# A nanobody against Cohnella FtsJ, one question at a time

The binder covers a mostly helical surface of cell division protein FtsJ from Cohnella, where arginines and lysines surround a few hydrophobic side chains. Every structure and binding change here is computed, and none has been confirmed by measurement.

Target sequence, possibly one domain of the protein: MKNLFLDDKRVAPDGYVLVKSVRQCIEYLERNAVARLSLDYNLGKNKPKGYRVALYMVRRKKFPPHITIHSNSPRGRMKMYRLLARHKPKGVSLEIRPLPTPLK

Starting nanobody: EVQLVESGGGVVQPGGSLRLSCVASRITFSSHIFAWYRQTPGNQRDWLATILDDGSKNYADSVKGRFTVSRDNAKNTVYLQMNSLRPEDTALYYCRDEDDDYWGQGTLVTVSS

A model of the two together, with the target as the first chain:
Amino acid sequence: MKNLFLDDKRVAPDGYVLVKSVRQCIEYLERNAVARLSLDYNLGKNKPKGYRVALYMVRRKKFPPHITIHSNSPRGRMKMYRLLARHKPKGVSLEIRPLPTPLK
Amino acid sequence: EVQLVESGGGVVQPGGSLRLSCVASRITFSSHIFAWYRQTPGNQRDWLATILDDGSKNYADSVKGRFTVSRDNAKNTVYLQMNSLRPEDTALYYCRDEDDDYWGQGTLVTVSS
């Protein structure tokens, strides 16, 4: 089983395979068993957003057991979170990667 | 350009029913996911129901059992059947294309005696 990290700029964490686009991410999910998926929202100027991967998972009803949203776009990460939270089956974990501790 | 047009809002007494329609144009309707939301003044839009491209449906707890979402791909239309309406259902109702992030203009539902 693989761990998948969708980001167009950041280096993937140790033990993660890096994909840099929605297309690459979806192709990887179609071809491989993925245990952990970490999603970014913004993937470059004029590129499809990571939200498209969340839509793919909902449409196909196929979810990795562990999903993290690591985007620093507040609106983008909440858009993905709400979609996934509303539609994921029980037992799929969904978390937002902590931003730097908010000062409130 | 994608357009979503809601209709069917109006004034109804508590316990009554209304059927809202959302007609979509210039999109690949049958492959898209649609949702209904509502908004009261001064509040964020609340999610109510989603209908997937395969007809699968999900509901917010606040409307489950009273509201039914459906779609007619031949007419490019999404419906919201609202039964057992209560005064707290008074709101502006929106449909949204979840794939392309388009919103309709909204249709007003008023539930009052």

Numbering is sequential along each chain, with no antibody scheme. Each round mutates the baseline, the best binder so far.

## The acidic residues of CDR3 and CDR2

Q: Binder D99 and D101 form salt bridges with target R59 and K79, respectively. Does predicted binding survive D99P/D101R intact?

A: No, it weakens greatly, and no reliable complex emerges. Proline removes a charge and constrains the loop, while arginine brings positive charge toward a lysine. Either could be responsible.

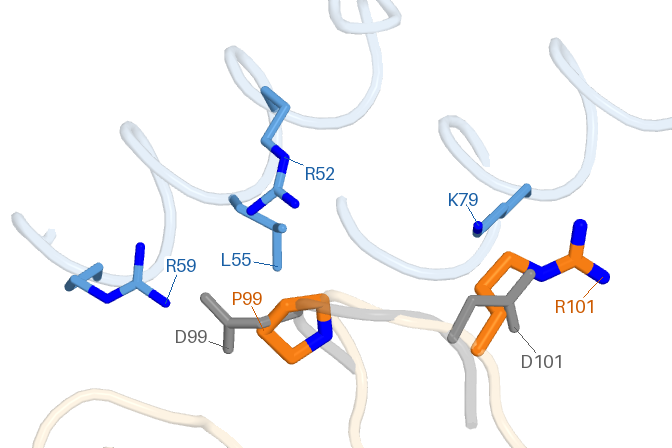
D99P/D101R is overlaid on the baseline pose near target R52, L55, R59 and K79, with old side chains gray, new ones orange and target residues blue. In every panel, a dashed line is a polar contact in that particular model; the description keeps to bonds found in a majority of the models.

Q: Binder D53 lies against target R59 and pairs with its charge, while D54 pairs with target K61. Would D53S/D54S make the binder better?

A: Probably not; it looks far worse, with no dependable placement. Serine cannot form salt bridges, which may explain this, though the two mutations cannot be judged separately.

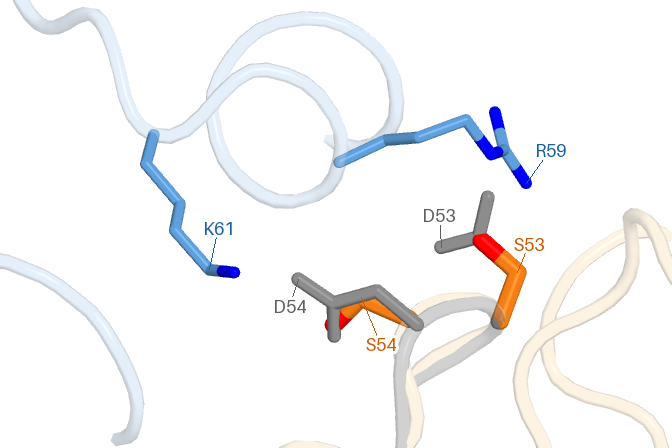
D53S/D54S is overlaid on the baseline pose by target R59 and K61.

## CDR1 and the hydrophobic patch

Q: Binder I33 only grazes target L55, V58 and R59. If we introduce I33D, should we expect improvement?

A: No, expect a steep decline, with the binding mode unresolved. Despite the nearby arginine, a carboxylate may be costly to bury beside leucine and valine.

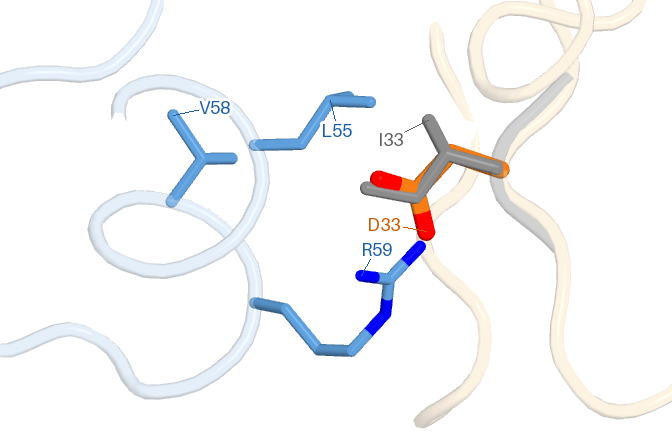
I33D is overlaid on the baseline pose near target L55, V58 and R59.

Q: Binder I33 brushes that same patch, and CDR3's D100 forms a salt bridge with target R52. Tell me plainly, does I33T/D100E help or harm predicted binding?

A: It harms it badly, leaving no trustworthy pose. Threonine is smaller and more polar than isoleucine, and glutamate moves the charge outward, but we cannot apportion the blame.

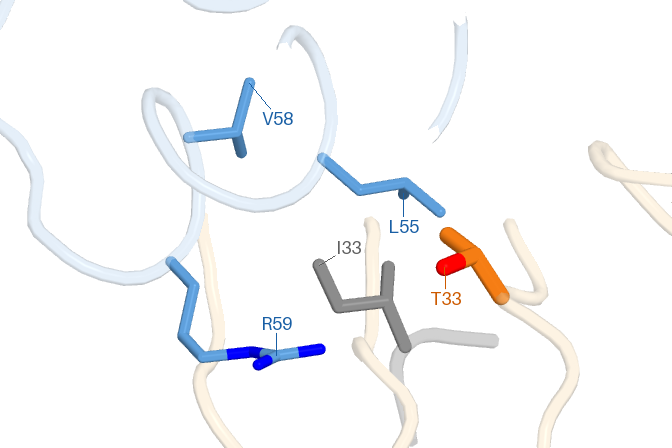
I33T is shown with target L55, V58 and R59.

## CDR2 beside the target's K61

Q: Binder S56 hydrogen-bonds to target K61. Does modelled binding survive S56F intact?

A: No, it falls sharply, and the docking becomes uncertain. Phenylalanine lacks the hydroxyl, and its ring may crowd this polar spot.

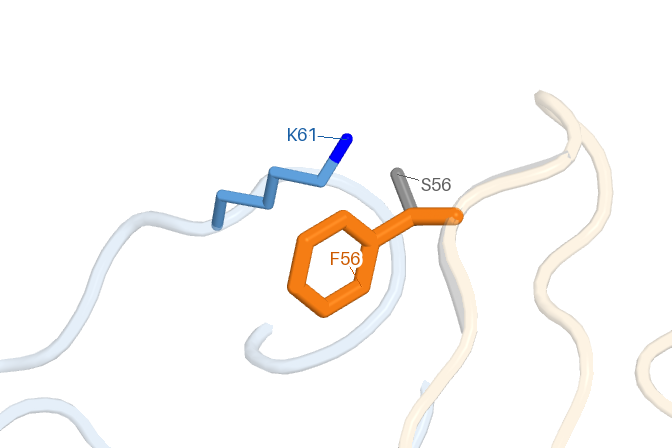
S56F is overlaid on the baseline pose beside target K61.

Q: Binder L52 rests on target V58. Would L52R make the binder better?

A: Probably, yes, and it becomes the baseline. The new arginine hydrogen-bonds to the backbone of target V58 and lies along V58, R59 and K61, although binder N58 loses its hydrogen bond to target H87. Arginine's long stem apparently preserves the packing while its tip reaches a backbone oxygen, so a positive residue can suit a positive surface.

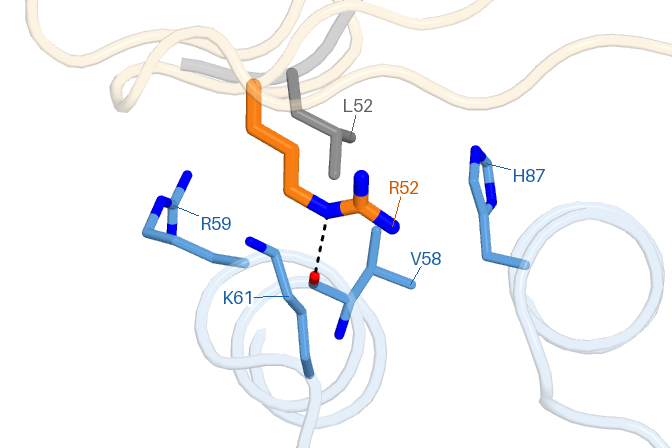
L52R is shown with target V58, R59, K61 and H87.

## Contacts around the target's R59 and K79

Q: In this baseline, binder I33 leans on target R59, and D101 bridges to target R75 and K79. If we introduce I33F/D101N, should we expect improvement?

A: No, expect a large decline, without a credible complex. The ring may be too bulky, or the neutral amide may be a poor substitute for the charge.

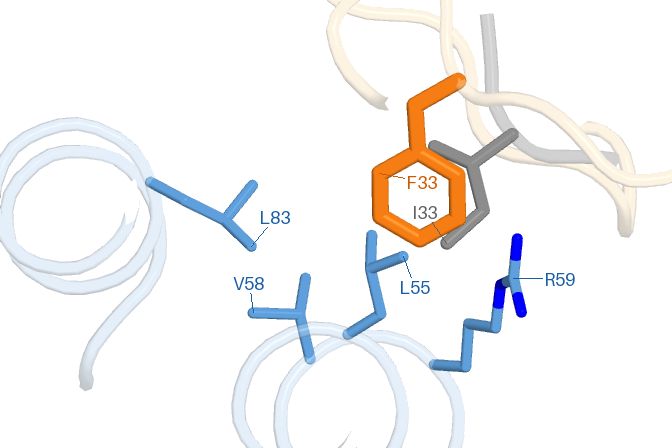
I33F is shown with target L55, V58, R59 and L83.

Q: Binder I33 still sits against target R59. Plainly, does I33V help or harm predicted binding?

A: It harms it severely, and no convincing pose remains. Valine is just one carbon smaller, so reach may matter, but the modest contact does not explain so large a loss.

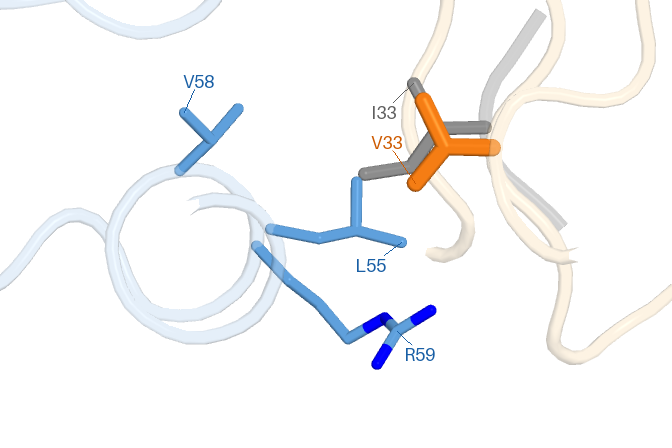
I33V is shown with target L55, V58 and R59.

Q: Binder D54 makes a salt bridge with target K61. Does computed binding survive D54Y intact?

A: No, it weakens greatly, and the binder cannot be placed reliably. Serine here was also part of a poor variant, which suggests the charge matters, though tyrosine's bulk could contribute.

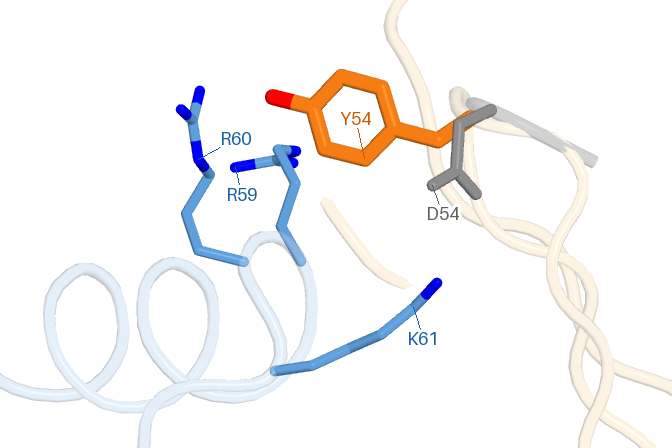
D54Y is overlaid on the baseline pose near target R59, R60 and K61.

Q: Binder D101 pairs with target R75 and K79. Would D101M make the binder better?

A: Probably not; it looks worse, though a complex is still modelled. Methionine settles against target Y51, but the salt bridges go, as does binder E98's side-chain hydrogen bond to Y51. Binder R96 no longer sits near the like-charged K79, yet that relief and the new packing seem too little compensation.

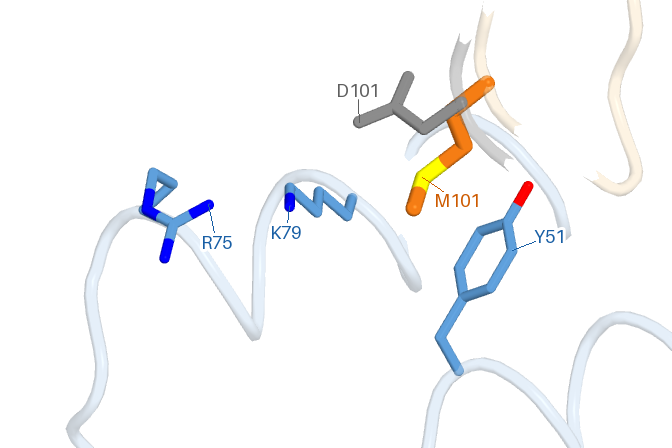
D101M is shown with target Y51, R75 and K79.

Q: Take binder I33 again, resting on target R59. If we introduce I33W, should we expect improvement?

A: No, expect a major decline, with no well-defined pose. Tryptophan is presumably too large for the space.

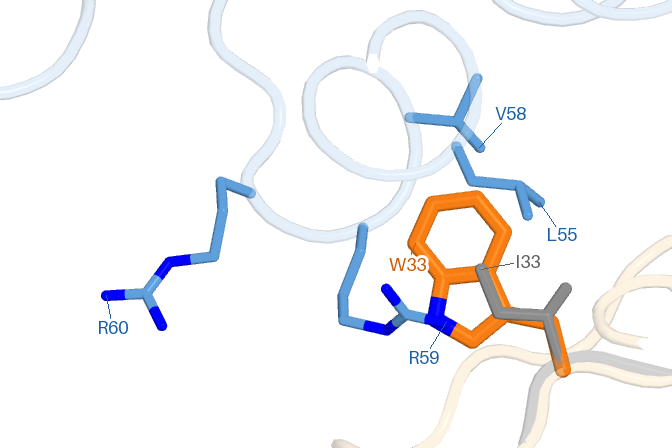
I33W is overlaid on the baseline pose near target L55, V58, R59 and R60.

Q: Binder S31, in CDR1, hardly reaches target R59, while D101 pairs with target R75 and K79. Tell me plainly, does S31R/D101E help or harm predicted binding?

A: It helps, and both mutations join the baseline. Binder R31 stays at the fringe of R59. E101 gives up R75 but keeps the K79 salt bridge and lies against target Y51. Binder D99 now touches target L55, and binder R96 is clear of the like charges of K79 and R86. Glutamate plausibly combines methionine's packing with aspartate's charge, but neither mutation is tested alone.

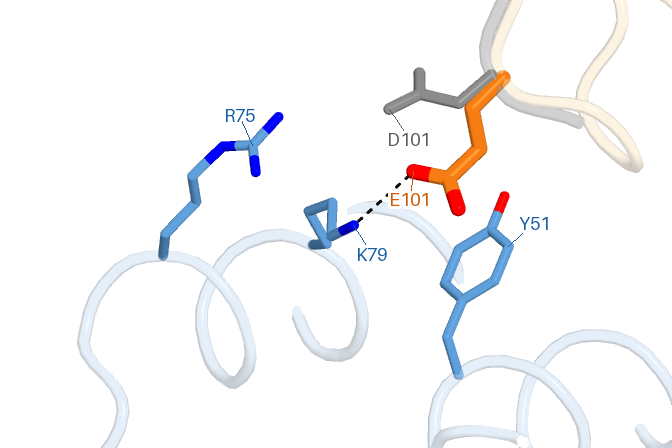
D101E is shown with target Y51, R75 and K79.

## CDR2 against the target's H87

Q: Binder T50 touches target H87 and hydrogen-bonds to it. Does predicted binding survive T50L intact?

A: Yes, and it improves, so T50L is carried forward. Leucine keeps the contact without the hydrogen bond, and binder N58 trades its packing on H87 for a hydrogen bond to it. Binder W47 now meets H87 too, and I33 reaches target L55. A larger nonpolar side chain probably makes the fit snugger while a neighbour satisfies the histidine.

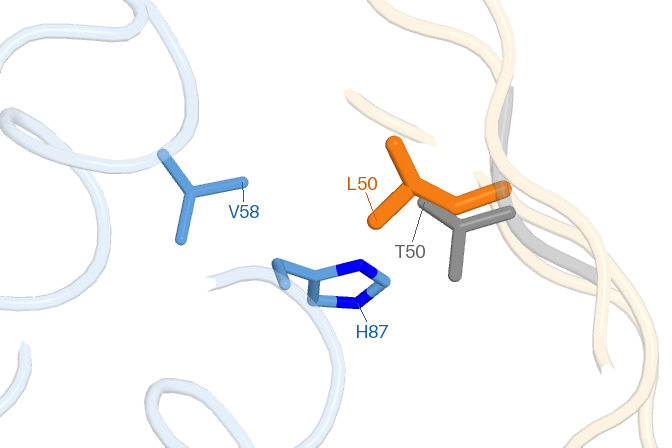
T50L is shown with target V58 and H87.

## The loops along the target's Y51 to K61

Q: Binder I33 now nestles against target L55 and R59. Would I33L make the binder better?

A: Probably not; it looks about unchanged, so isoleucine stays. Leucine keeps R59 but loses L55, while binder Y37 gains packing against target R86. Matching isoleucine's size and nonpolar character seems to be enough.

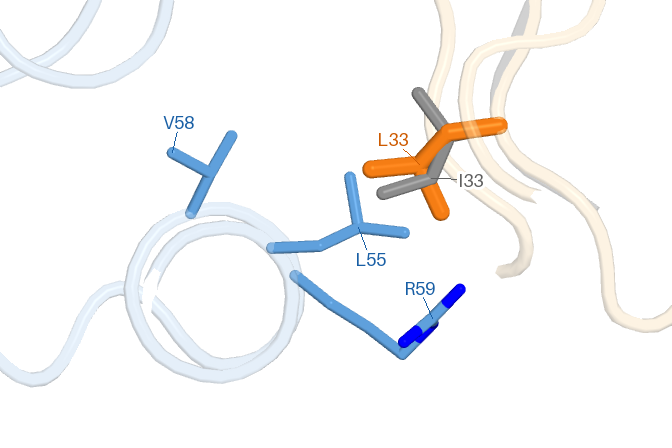
I33L is shown with target L55, V58 and R59.

Q: Binder R52 hydrogen-bonds to the target's V58 backbone and lies along R59 and K61. Binder E101 touches target Y51 and pairs with K79. If we introduce R52W/E101Y, should we expect improvement?

A: No, expect a steep decline, with no reliable arrangement. Both flexible, charged side chains become bulky rings, and either change could disrupt the fit.

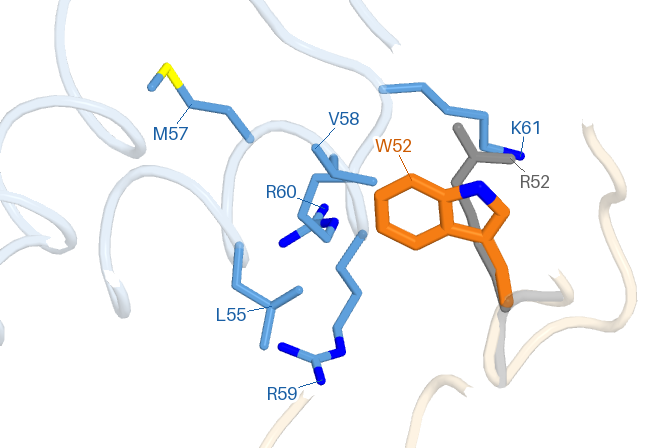
R52W is overlaid on the baseline pose near target L55, M57, V58, R59, R60 and K61.

Q: Binder E98 hydrogen-bonds to target Y51 through both backbone and side chain. Plainly, does E98G help or harm predicted binding?

A: It harms it greatly, and the pose becomes uncertain. Glycine removes the carboxylate and may loosen CDR3 enough to lose the backbone bond too.

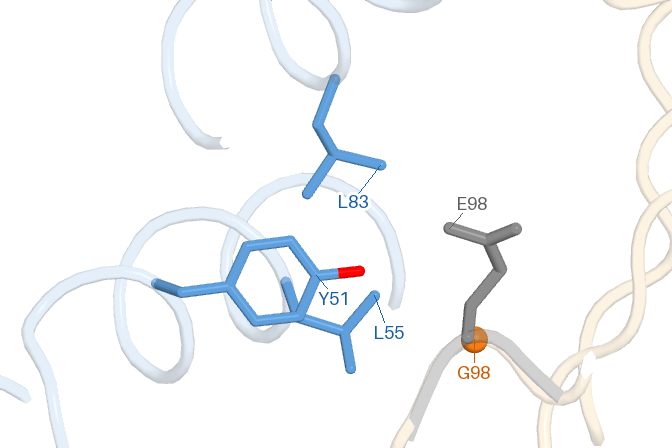
E98G is overlaid on the baseline pose near target Y51, L55 and L83.

## The whole interface

The best design carries S31R/T50L/L52R/D101E. It is predicted to bind far better than the start, with a confidently modelled interface.

Final nanobody: EVQLVESGGGVVQPGGSLRLSCVASRITFSRHIFAWYRQTPGNQRDWLALIRDDGSKNYADSVKGRFTVSRDNAKNTVYLQMNSLRPEDTALYYCRDEDDEYWGQGTLVTVSS

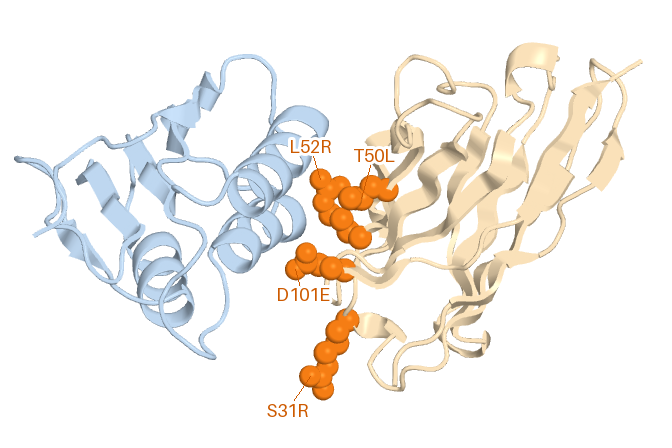
The final complex shows the target in pale blue, the binder in pale orange and the side chains that differ from the start as orange spheres.

The predictions favor acidic binder residues facing the target's positive charges: D53 and D99 at R59, D54 at K61, and E101 at K79. Binder E98 holds target Y51, while arginine at binder position 52 reaches the target's V58 backbone.

They also favor isoleucine or leucine at binder position 33, against target R59, and leucine at 50, against target H87. Binder Y37, W47 and N58 complete the contact with target R86 and H87.

They argue against smaller, polar or aromatic side chains at binder position 33, rings at 54 or 56, glycine at 98, and giving up the negative charge at 101.